The binder covered a largely hydrophobic patch on the response regulator receiver domain-containing protein from Mucilaginibacter. The patch was formed by the exposed face of a helix and the loops beside it, with charged side chains around its edge. All structures and binding effects described here were computed, and none was measured.

Target sequence: MNYNQTTNVLIIDDDAVNNFIAETLIKKAAKDAEITICLNGQEAIEQLLSIKQSSGKLPRFIFLDIAMPVMDGWKFLDEYHRLKLGDGSNSEIIMVSSSRFRHDIDRALGNAIVKEYVKKPLSMELVKRILRVDHHDNW

Starting binder, a 73-residue minibinder: SRRERFRRKMLRKIRAVGSEDARESFEEVKREMLDMIREGGFDDEMIEQFIELKIALDEAKERRERRERRRAQ

Predicted structure:
Amino acid sequence: MNYNQTTNVLIIDDDAVNNFIAETLIKKAAKDAEITICLNGQEAIEQLLSIKQSSGKLPRFIFLDIAMPVMDGWKFLDEYHRLKLGDGSNSEIIMVSSSRFRHDIDRALGNAIVKEYVKKPLSMELVKRILRVDHHDNW
Amino acid sequence: SRRERFRRKMLRKIRAVGSEDARESFEEVKREMLDMIREGGFDDEMIEQFIELKIALDEAKERRERRERRRAQ
Repeated sequence: MNYNQTTNVLIIDDDAVNNFIAETLIKKAAKDAEITICLNGQEAIEQLLSIKQSSGKLPRFIFLDIAMPVMDGWKFLDEYHRLKLGDGSNSEIIMVSSSRFRHDIDRALGNAIVKEYVKKPLSMELVKRILRVDHHDNW
Repeated sequence: SRRERFRRKMLRKIRAVGSEDARESFEEVKREMLDMIREGGFDDEMIEQFIELKIALDEAKERRERRERRRAQ
């Protein structure tokens, strides 16, 4: 049985090269994925509010970069929590960083709404694991 | 082809990323990758090259930022 309900993805990263790589890997892992890209936390908050007011179907996966202009990943998490954007949804926030500094890892994992912290760039193996997909069949 | 010329240029820049003047190289490589993205036409080999280049750029940026933090202490 094919299962494709996990395909709504939001990528929040100000680096267009990172976004290209992530989008390409996600589409290879889940070709029916619907991918939205925001270049900072403020854009992402506005997008999520719009979705919540319309369909109410928030993204299943949110890939959140830390270092961004306008509103960084930490400020995004604060706003996401304050606005209760995760309430009643199955959204998973995956924080993504270019480093493995213990301070950033500890801070991310201390935040209850963060599912996981991973190092950039994403790999096909990592994307498949996060999305829990099998591109071939299960037989 | 345009894709092959871009690939060759990126490989040269990967070799240069570790230099002390890497800041200008970071921005030039990023700009050229963005130009290629806007023009389209990527295959799997080019994606692998983008990933490799991005890893090298991120590592060099991290080393530079670490040096700056130490100087600020």

The binder met this surface with its second and third helices and the loop between them. Its Met33 and Leu34 lay against the target's Val17, while its Ile37, Phe42, Ile47 and Phe50 gathered around the target's Phe20. Binder Ile51 and Ile55 reached target Pro121, and binder Lys54 and Asp44 formed salt bridges with target Asp15 and Lys28, respectively. Each trial made a single replacement in the running best, which at first was this starting design.

In trial 1, Lys54→Glu in the binder's third helix was predicted to destabilize the complex. The lysine had paired with the target's Asp15, hydrogen-bonded to its Asn18 and laid its hydrocarbon stem across Val17 and Ile21. Glutamate did none of this and rested against target Pro121 instead. A new salt bridge between binder Asp58 and target Lys119 did not make up the difference, which suggested that a long, positive side chain suited the site beside Asp15.

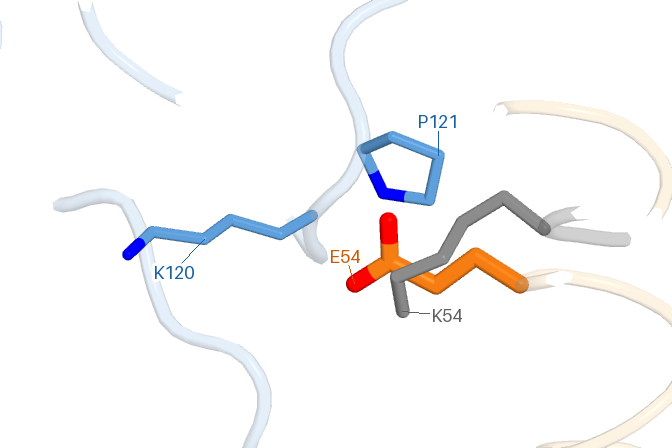
Lys54→Glu near target Lys120 and Pro121, with the old side chain in gray, the new one in orange and target residues in blue. In every panel, a dashed line is a polar contact in that particular model; the description keeps to bonds found in a majority of the models.

Trial 2, Lys30→Arg in the second helix, was disfavored by the calculation. The lysine had only grazed the target's Asp15 and Val17, and the arginine variant could not be placed reliably on the target. Arginine keeps the positive charge but carries it on a broader, flat group. Charge alone therefore seemed insufficient here, although the faint original contacts did not explain the result.

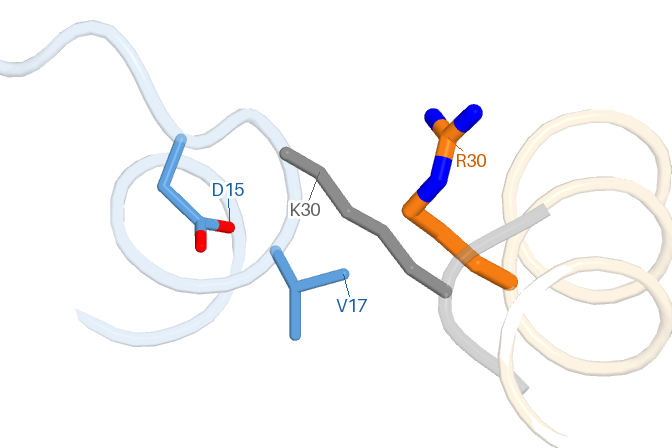
Lys30→Arg beside target Asp15 and Val17.

With Ile37→Val in trial 3, computed binding went down sharply. This second-helix isoleucine had rested on the target's Phe20, and no dependable binding mode emerged for the variant. Valine is also branched and hydrophobic but is one carbon shorter, so the extra reach toward the aromatic ring may have mattered.

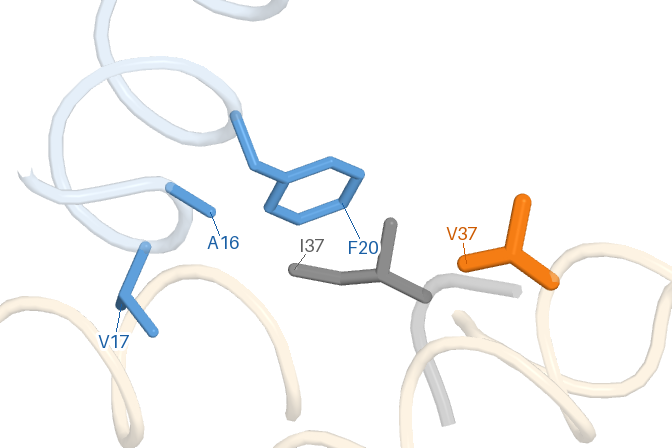
Ile37→Val with target Ala16, Val17 and Phe20.

Trial 4 introduced Leu34→Gln, also in the second helix, and predicted binding was greatly reduced. Leucine had covered the target's Ala16 and Val17, whereas the glutamine variant's position on the target was uncertain. Neither of those target side chains can form a hydrogen bond, so a polar amide was probably a poor partner for them.

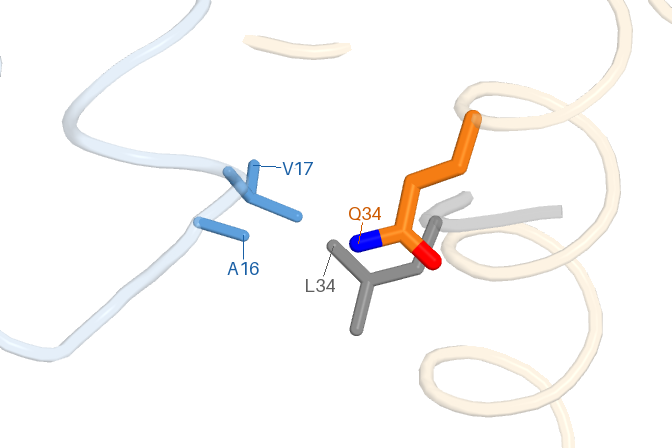
Leu34→Gln next to target Ala16 and Val17.

Phe42→Leu, in the binder's connecting loop, lowered computed binding in trial 5. The phenylalanine had leaned against the target's Phe20, and with leucine the complex had no well-defined arrangement. Leucine preserves the hydrophobic character, but it may have lacked the reach and broad face of a ring.

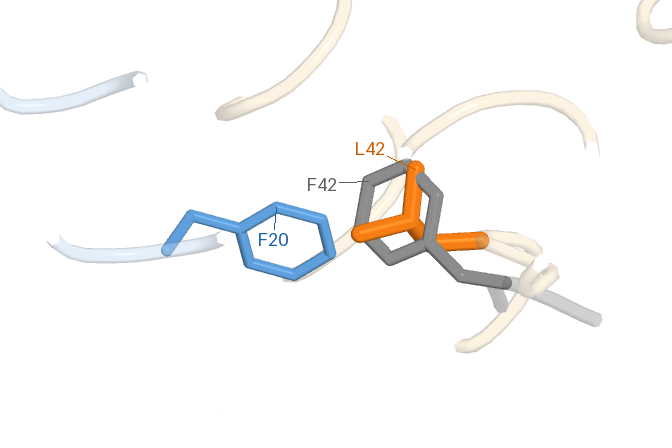
Phe42→Leu beside target Phe20.

In trial 6, Ile47→Arg in the third helix was strongly disfavored by the calculation. Isoleucine had sat against the target's Phe20 and Thr24, and the variant yielded no trustworthy complex. A long, charged side chain was plausibly a poor fit for a spot that had held a compact hydrophobic one, particularly with the target's positive Lys28 nearby.

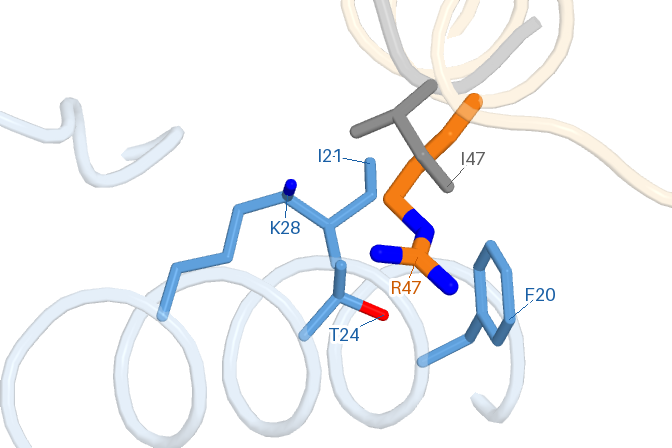
Ile47→Arg among target Phe20, Ile21, Thr24 and Lys28.

Glu68→Arg, near the end of the third helix, left predicted binding essentially unchanged in trial 7. Neither side chain made a lasting contact with the target, which probably explained why reversing the charge mattered so little. Binder Lys30 settled against target Val17 in this model, to no evident benefit. The starting design remained the running best.

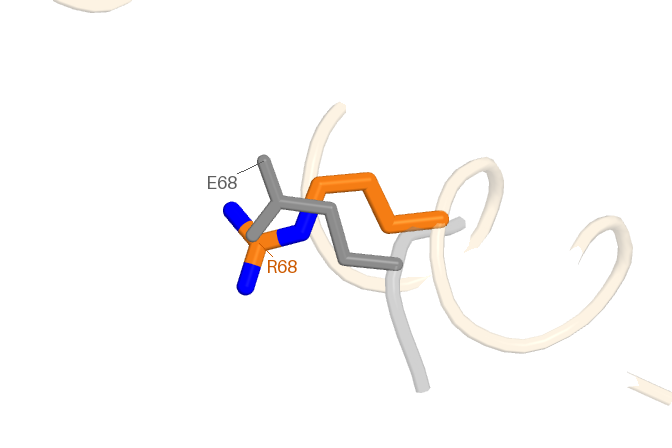
Glu68→Arg, with no target residue close enough to be drawn.

Trial 8 tested Lys30→Tyr, which was predicted to destabilize the complex considerably. The lysine's light touch on the target's Asp15 and Val17 gave way to a model in which the binder's placement was unreliable. Tyrosine removed the positive charge near the aspartate and added a rigid ring. As with arginine, the slender shape of lysine was lost, though any role for crowding remained an inference.

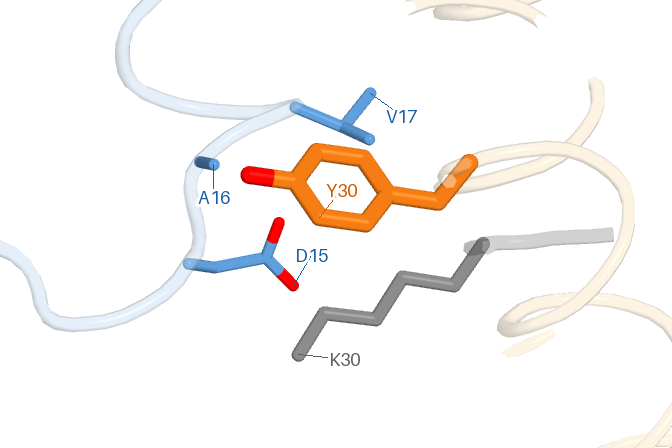
Lys30→Tyr near target Asp15, Ala16 and Val17.

In trial 9, Ile55→Ala in the third helix greatly improved predicted binding. Alanine still touched the target's Pro121, as isoleucine had, and the differences appeared elsewhere. Binder Lys30 now lay firmly against target Asp15 and Val17, forming a salt bridge with the aspartate, and binder Ile51 reached target Leu25, although binder Ile47 lost its contact with Phe20. The smaller side chain may have let the helix sit more comfortably against the rigid proline, and alanine also favors helical structure. This replacement was carried forward, making the Ala55 design the running best.

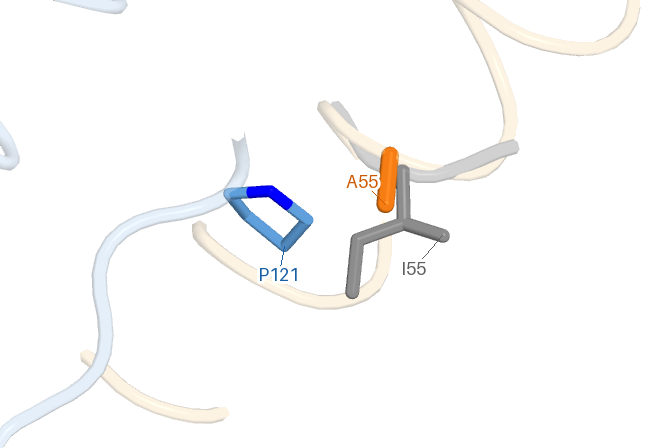
Ile55→Ala against target Pro121.

Trial 10 made Phe42→Leu in the Ala55 design, and computed binding went down steeply. Where the aromatic ring had rested on the target's Phe20, leucine hardly reached it. Binder Lys30 also lost its close fit against target Asp15, binder Ile47 left target Ile21, and the binder's negative Asp58 came near Asp15. Together with trial 5, this suggested that the loop needed the larger side chain to cover Phe20.

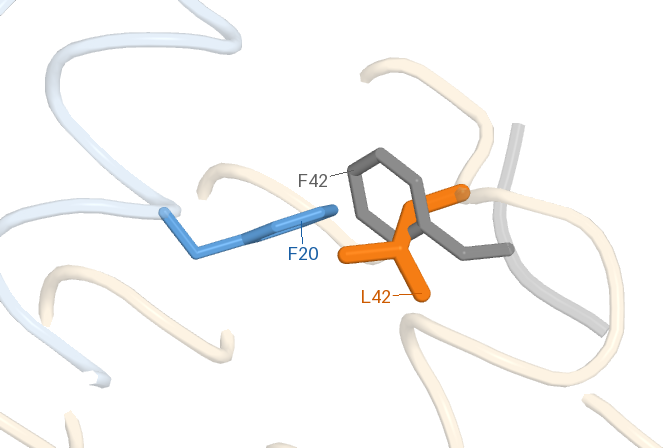
Phe42→Leu in the Ala55 design, with target Phe20.

The calculation strongly disfavored Ile51→Tyr in trial 11. This third-helix isoleucine had nestled among the target's Ile21, Leu25 and Pro121, and the tyrosine variant had no reliable docked position. A long aromatic side chain with a polar tip was probably too much for that small hydrophobic recess.

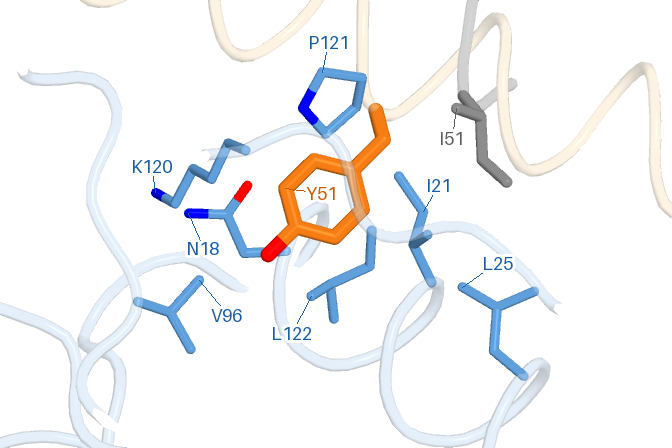
Ile51→Tyr with target Asn18, Ile21, Leu25, Pro121 and their neighbors.

For Lys30→Met in trial 12, predicted binding was much reduced. Methionine kept the contact with the target's Val17 but could not reproduce lysine's salt bridge to Asp15. The rest of the second helix rearranged its contacts: binder Met33 and Leu34 left Val17, and Leu34 and Arg38 met target Phe20. Since arginine had kept the charge and methionine the slim shape, the variants at this position suggested that both features were needed together.

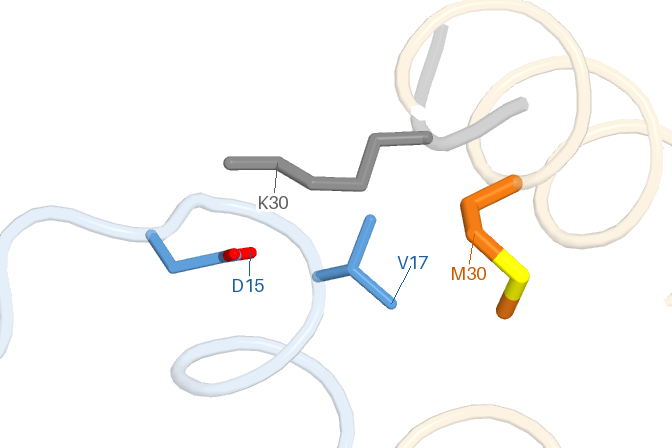
Lys30→Met beside target Asp15 and Val17.

Trial 13, Ile47→Phe, was predicted to destabilize the complex substantially. The ring retained isoleucine's contacts with the target's Ile21 and Thr24 and extended to Leu25, but the binder shifted on the surface. Its Phe26 and Phe50 met target Val17, while its Met33 moved from Val17 to Phe20 and its Lys30 lost the salt bridge to Asp15. The added bulk seemed to gain local contact at the expense of the fit elsewhere.

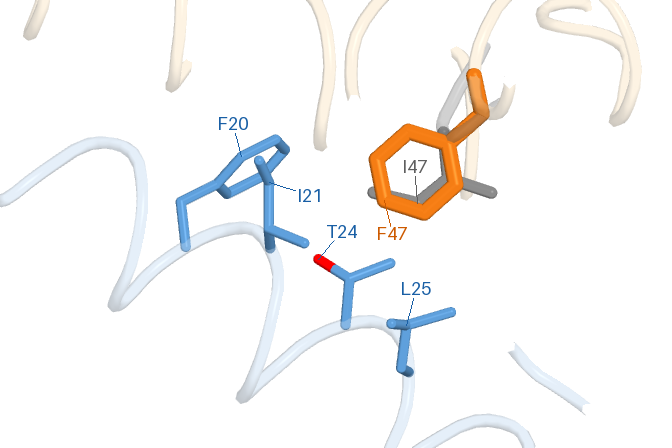
Ile47→Phe with target Phe20, Ile21, Thr24 and Leu25.

Computed binding went down with Ile51→Ala in trial 14. Alanine still touched the target's Ile21 but no longer reached Leu25 or Pro121. The binder moved, bringing its Phe26 onto target Val17 and Phe20 and drawing its Lys30 away from Asp15 and Val17 toward Phe20. Taken with the tyrosine result, this pointed to a recess best filled by a medium-sized hydrophobic side chain.

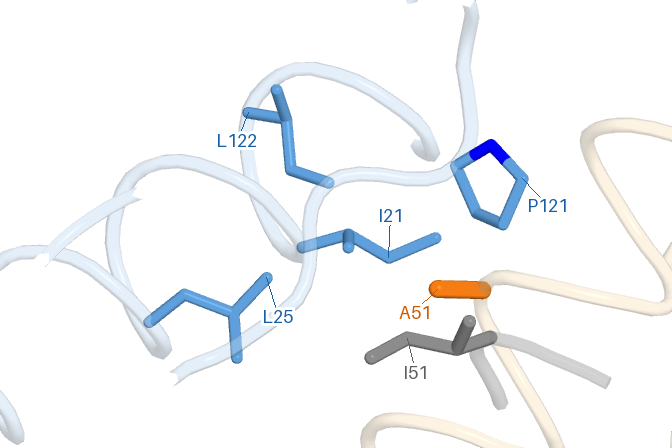
Ile51→Ala with target Ile21, Leu25, Pro121 and Leu122.

In trial 15, Asp44→Tyr at the start of the third helix greatly reduced predicted binding. The aspartate had formed a salt bridge with the target's Lys28 in the starting design but only brushed it in the running best, and the tyrosine variant could not be positioned with any certainty. So light a contact did not account for the size of the effect. Lost electrostatic attraction, added bulk or the loss of aspartate's favorable effect at the beginning of a helix could each have contributed.

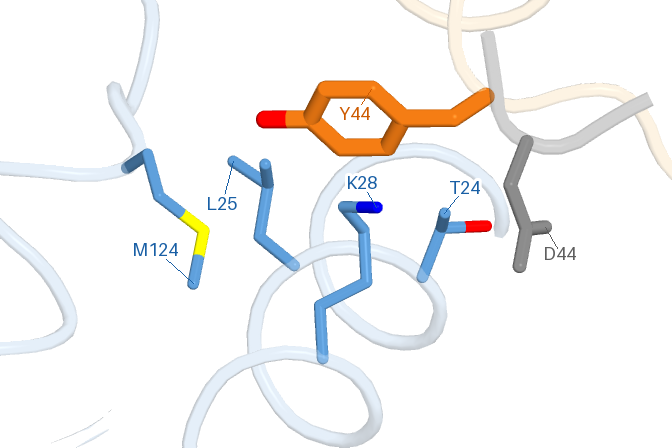
Asp44→Tyr near target Thr24, Leu25, Lys28 and Met124.

Trial 16 introduced Phe50→Leu in the third helix, which was favored by the calculation. Leucine kept the phenylalanine's contacts with the target's Phe20 and Ile21 and also reached Val17. Binder Ile47 moved from Ile21 back to Phe20, and the gain held even though binder Asp58 came close to the similarly charged target Asp15. A smaller, branched side chain apparently fitted among these hydrophobic residues better than a flat ring. Leu50 was carried forward alongside Ala55 in the new running best.

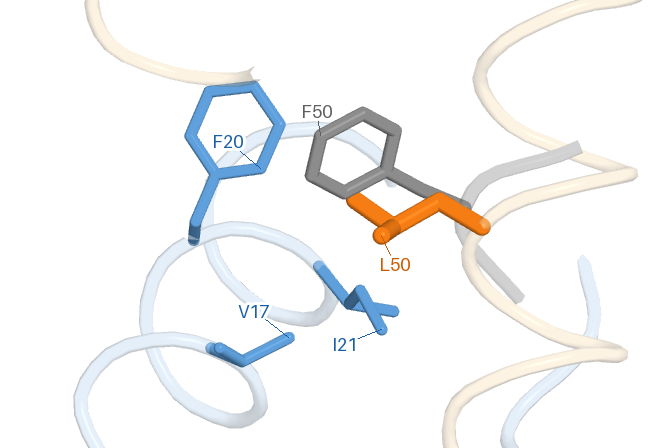
Phe50→Leu with target Val17, Phe20 and Ile21.

With Ile47→Leu in trial 17, computed binding fell sharply. Leucine stayed on the target's Thr24 but traded the contact with Phe20 for one with Lys28. Binder Lys30 lost its salt bridge to target Asp15, and binder Met33 slid from Val17 to Phe20. Leucine and isoleucine are the same size and differ in where they branch. With arginine and phenylalanine also disfavored, the site appeared to depend on isoleucine's particular shape.

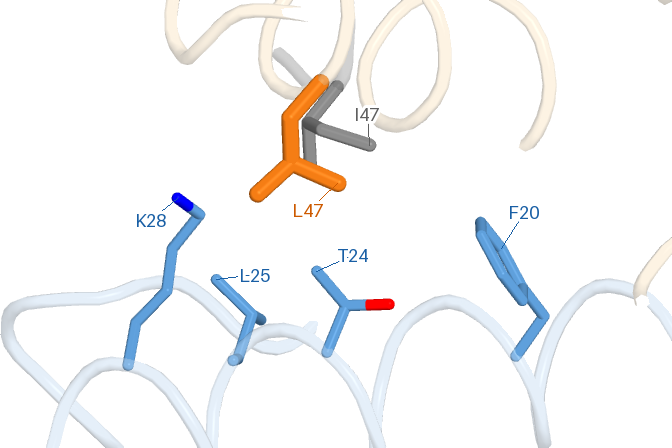
Ile47→Leu with target Phe20, Thr24, Leu25 and Lys28.

The best design overall combined Ile55→Ala and Phe50→Leu. Its predicted binding was greatly improved over the start, and its interface was modelled with confidence.

Final binder sequence: SRRERFRRKMLRKIRAVGSEDARESFEEVKREMLDMIREGGFDDEMIEQLIELKAALDEAKERRERRERRRAQ

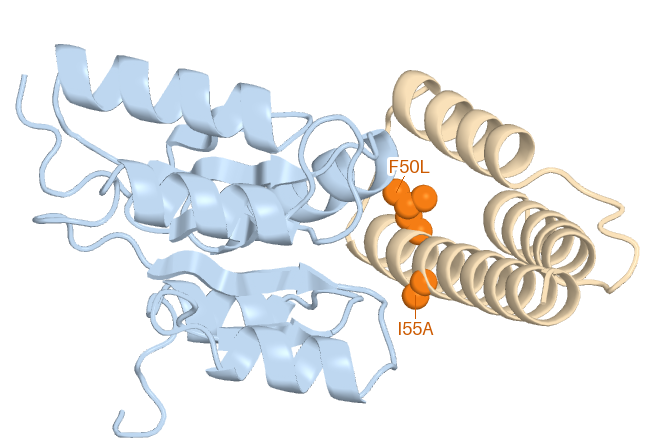
The whole final complex, with the target in pale blue, the binder in pale orange and the side chains that differ from the start as orange spheres.

The predictions favored a closely fitted hydrophobic cover over the target's Val17, Phe20 and Ile21. On the binder, that meant leucine at 34 against target Ala16 and Val17, the full length of isoleucine at 37 and an aromatic ring at 42 against Phe20, and isoleucine at 47 against Phe20 and Thr24. Leucine was preferred to phenylalanine at 50, isoleucine suited the recess at 51 formed by target Ile21, Leu25 and Pro121, and a small alanine suited 55 beside the proline. Binder Met33 also covered Val17 but was never varied. Around this core, the calculations favored lysines at binder positions 30 and 54 for the target's Asp15, and aspartate at 44 for its Lys28. The binder's Asp58 remained close to Asp15, a possible repulsion that went untested. The changes to avoid, by these predictions, were polar or charged groups in the hydrophobic core, aromatic rings at 30, 44, 47 or 51, shorter side chains at 37, 42 or 51, and loss of the charge pairs. Even conservative replacements at 30 and 47 were predicted to weaken binding.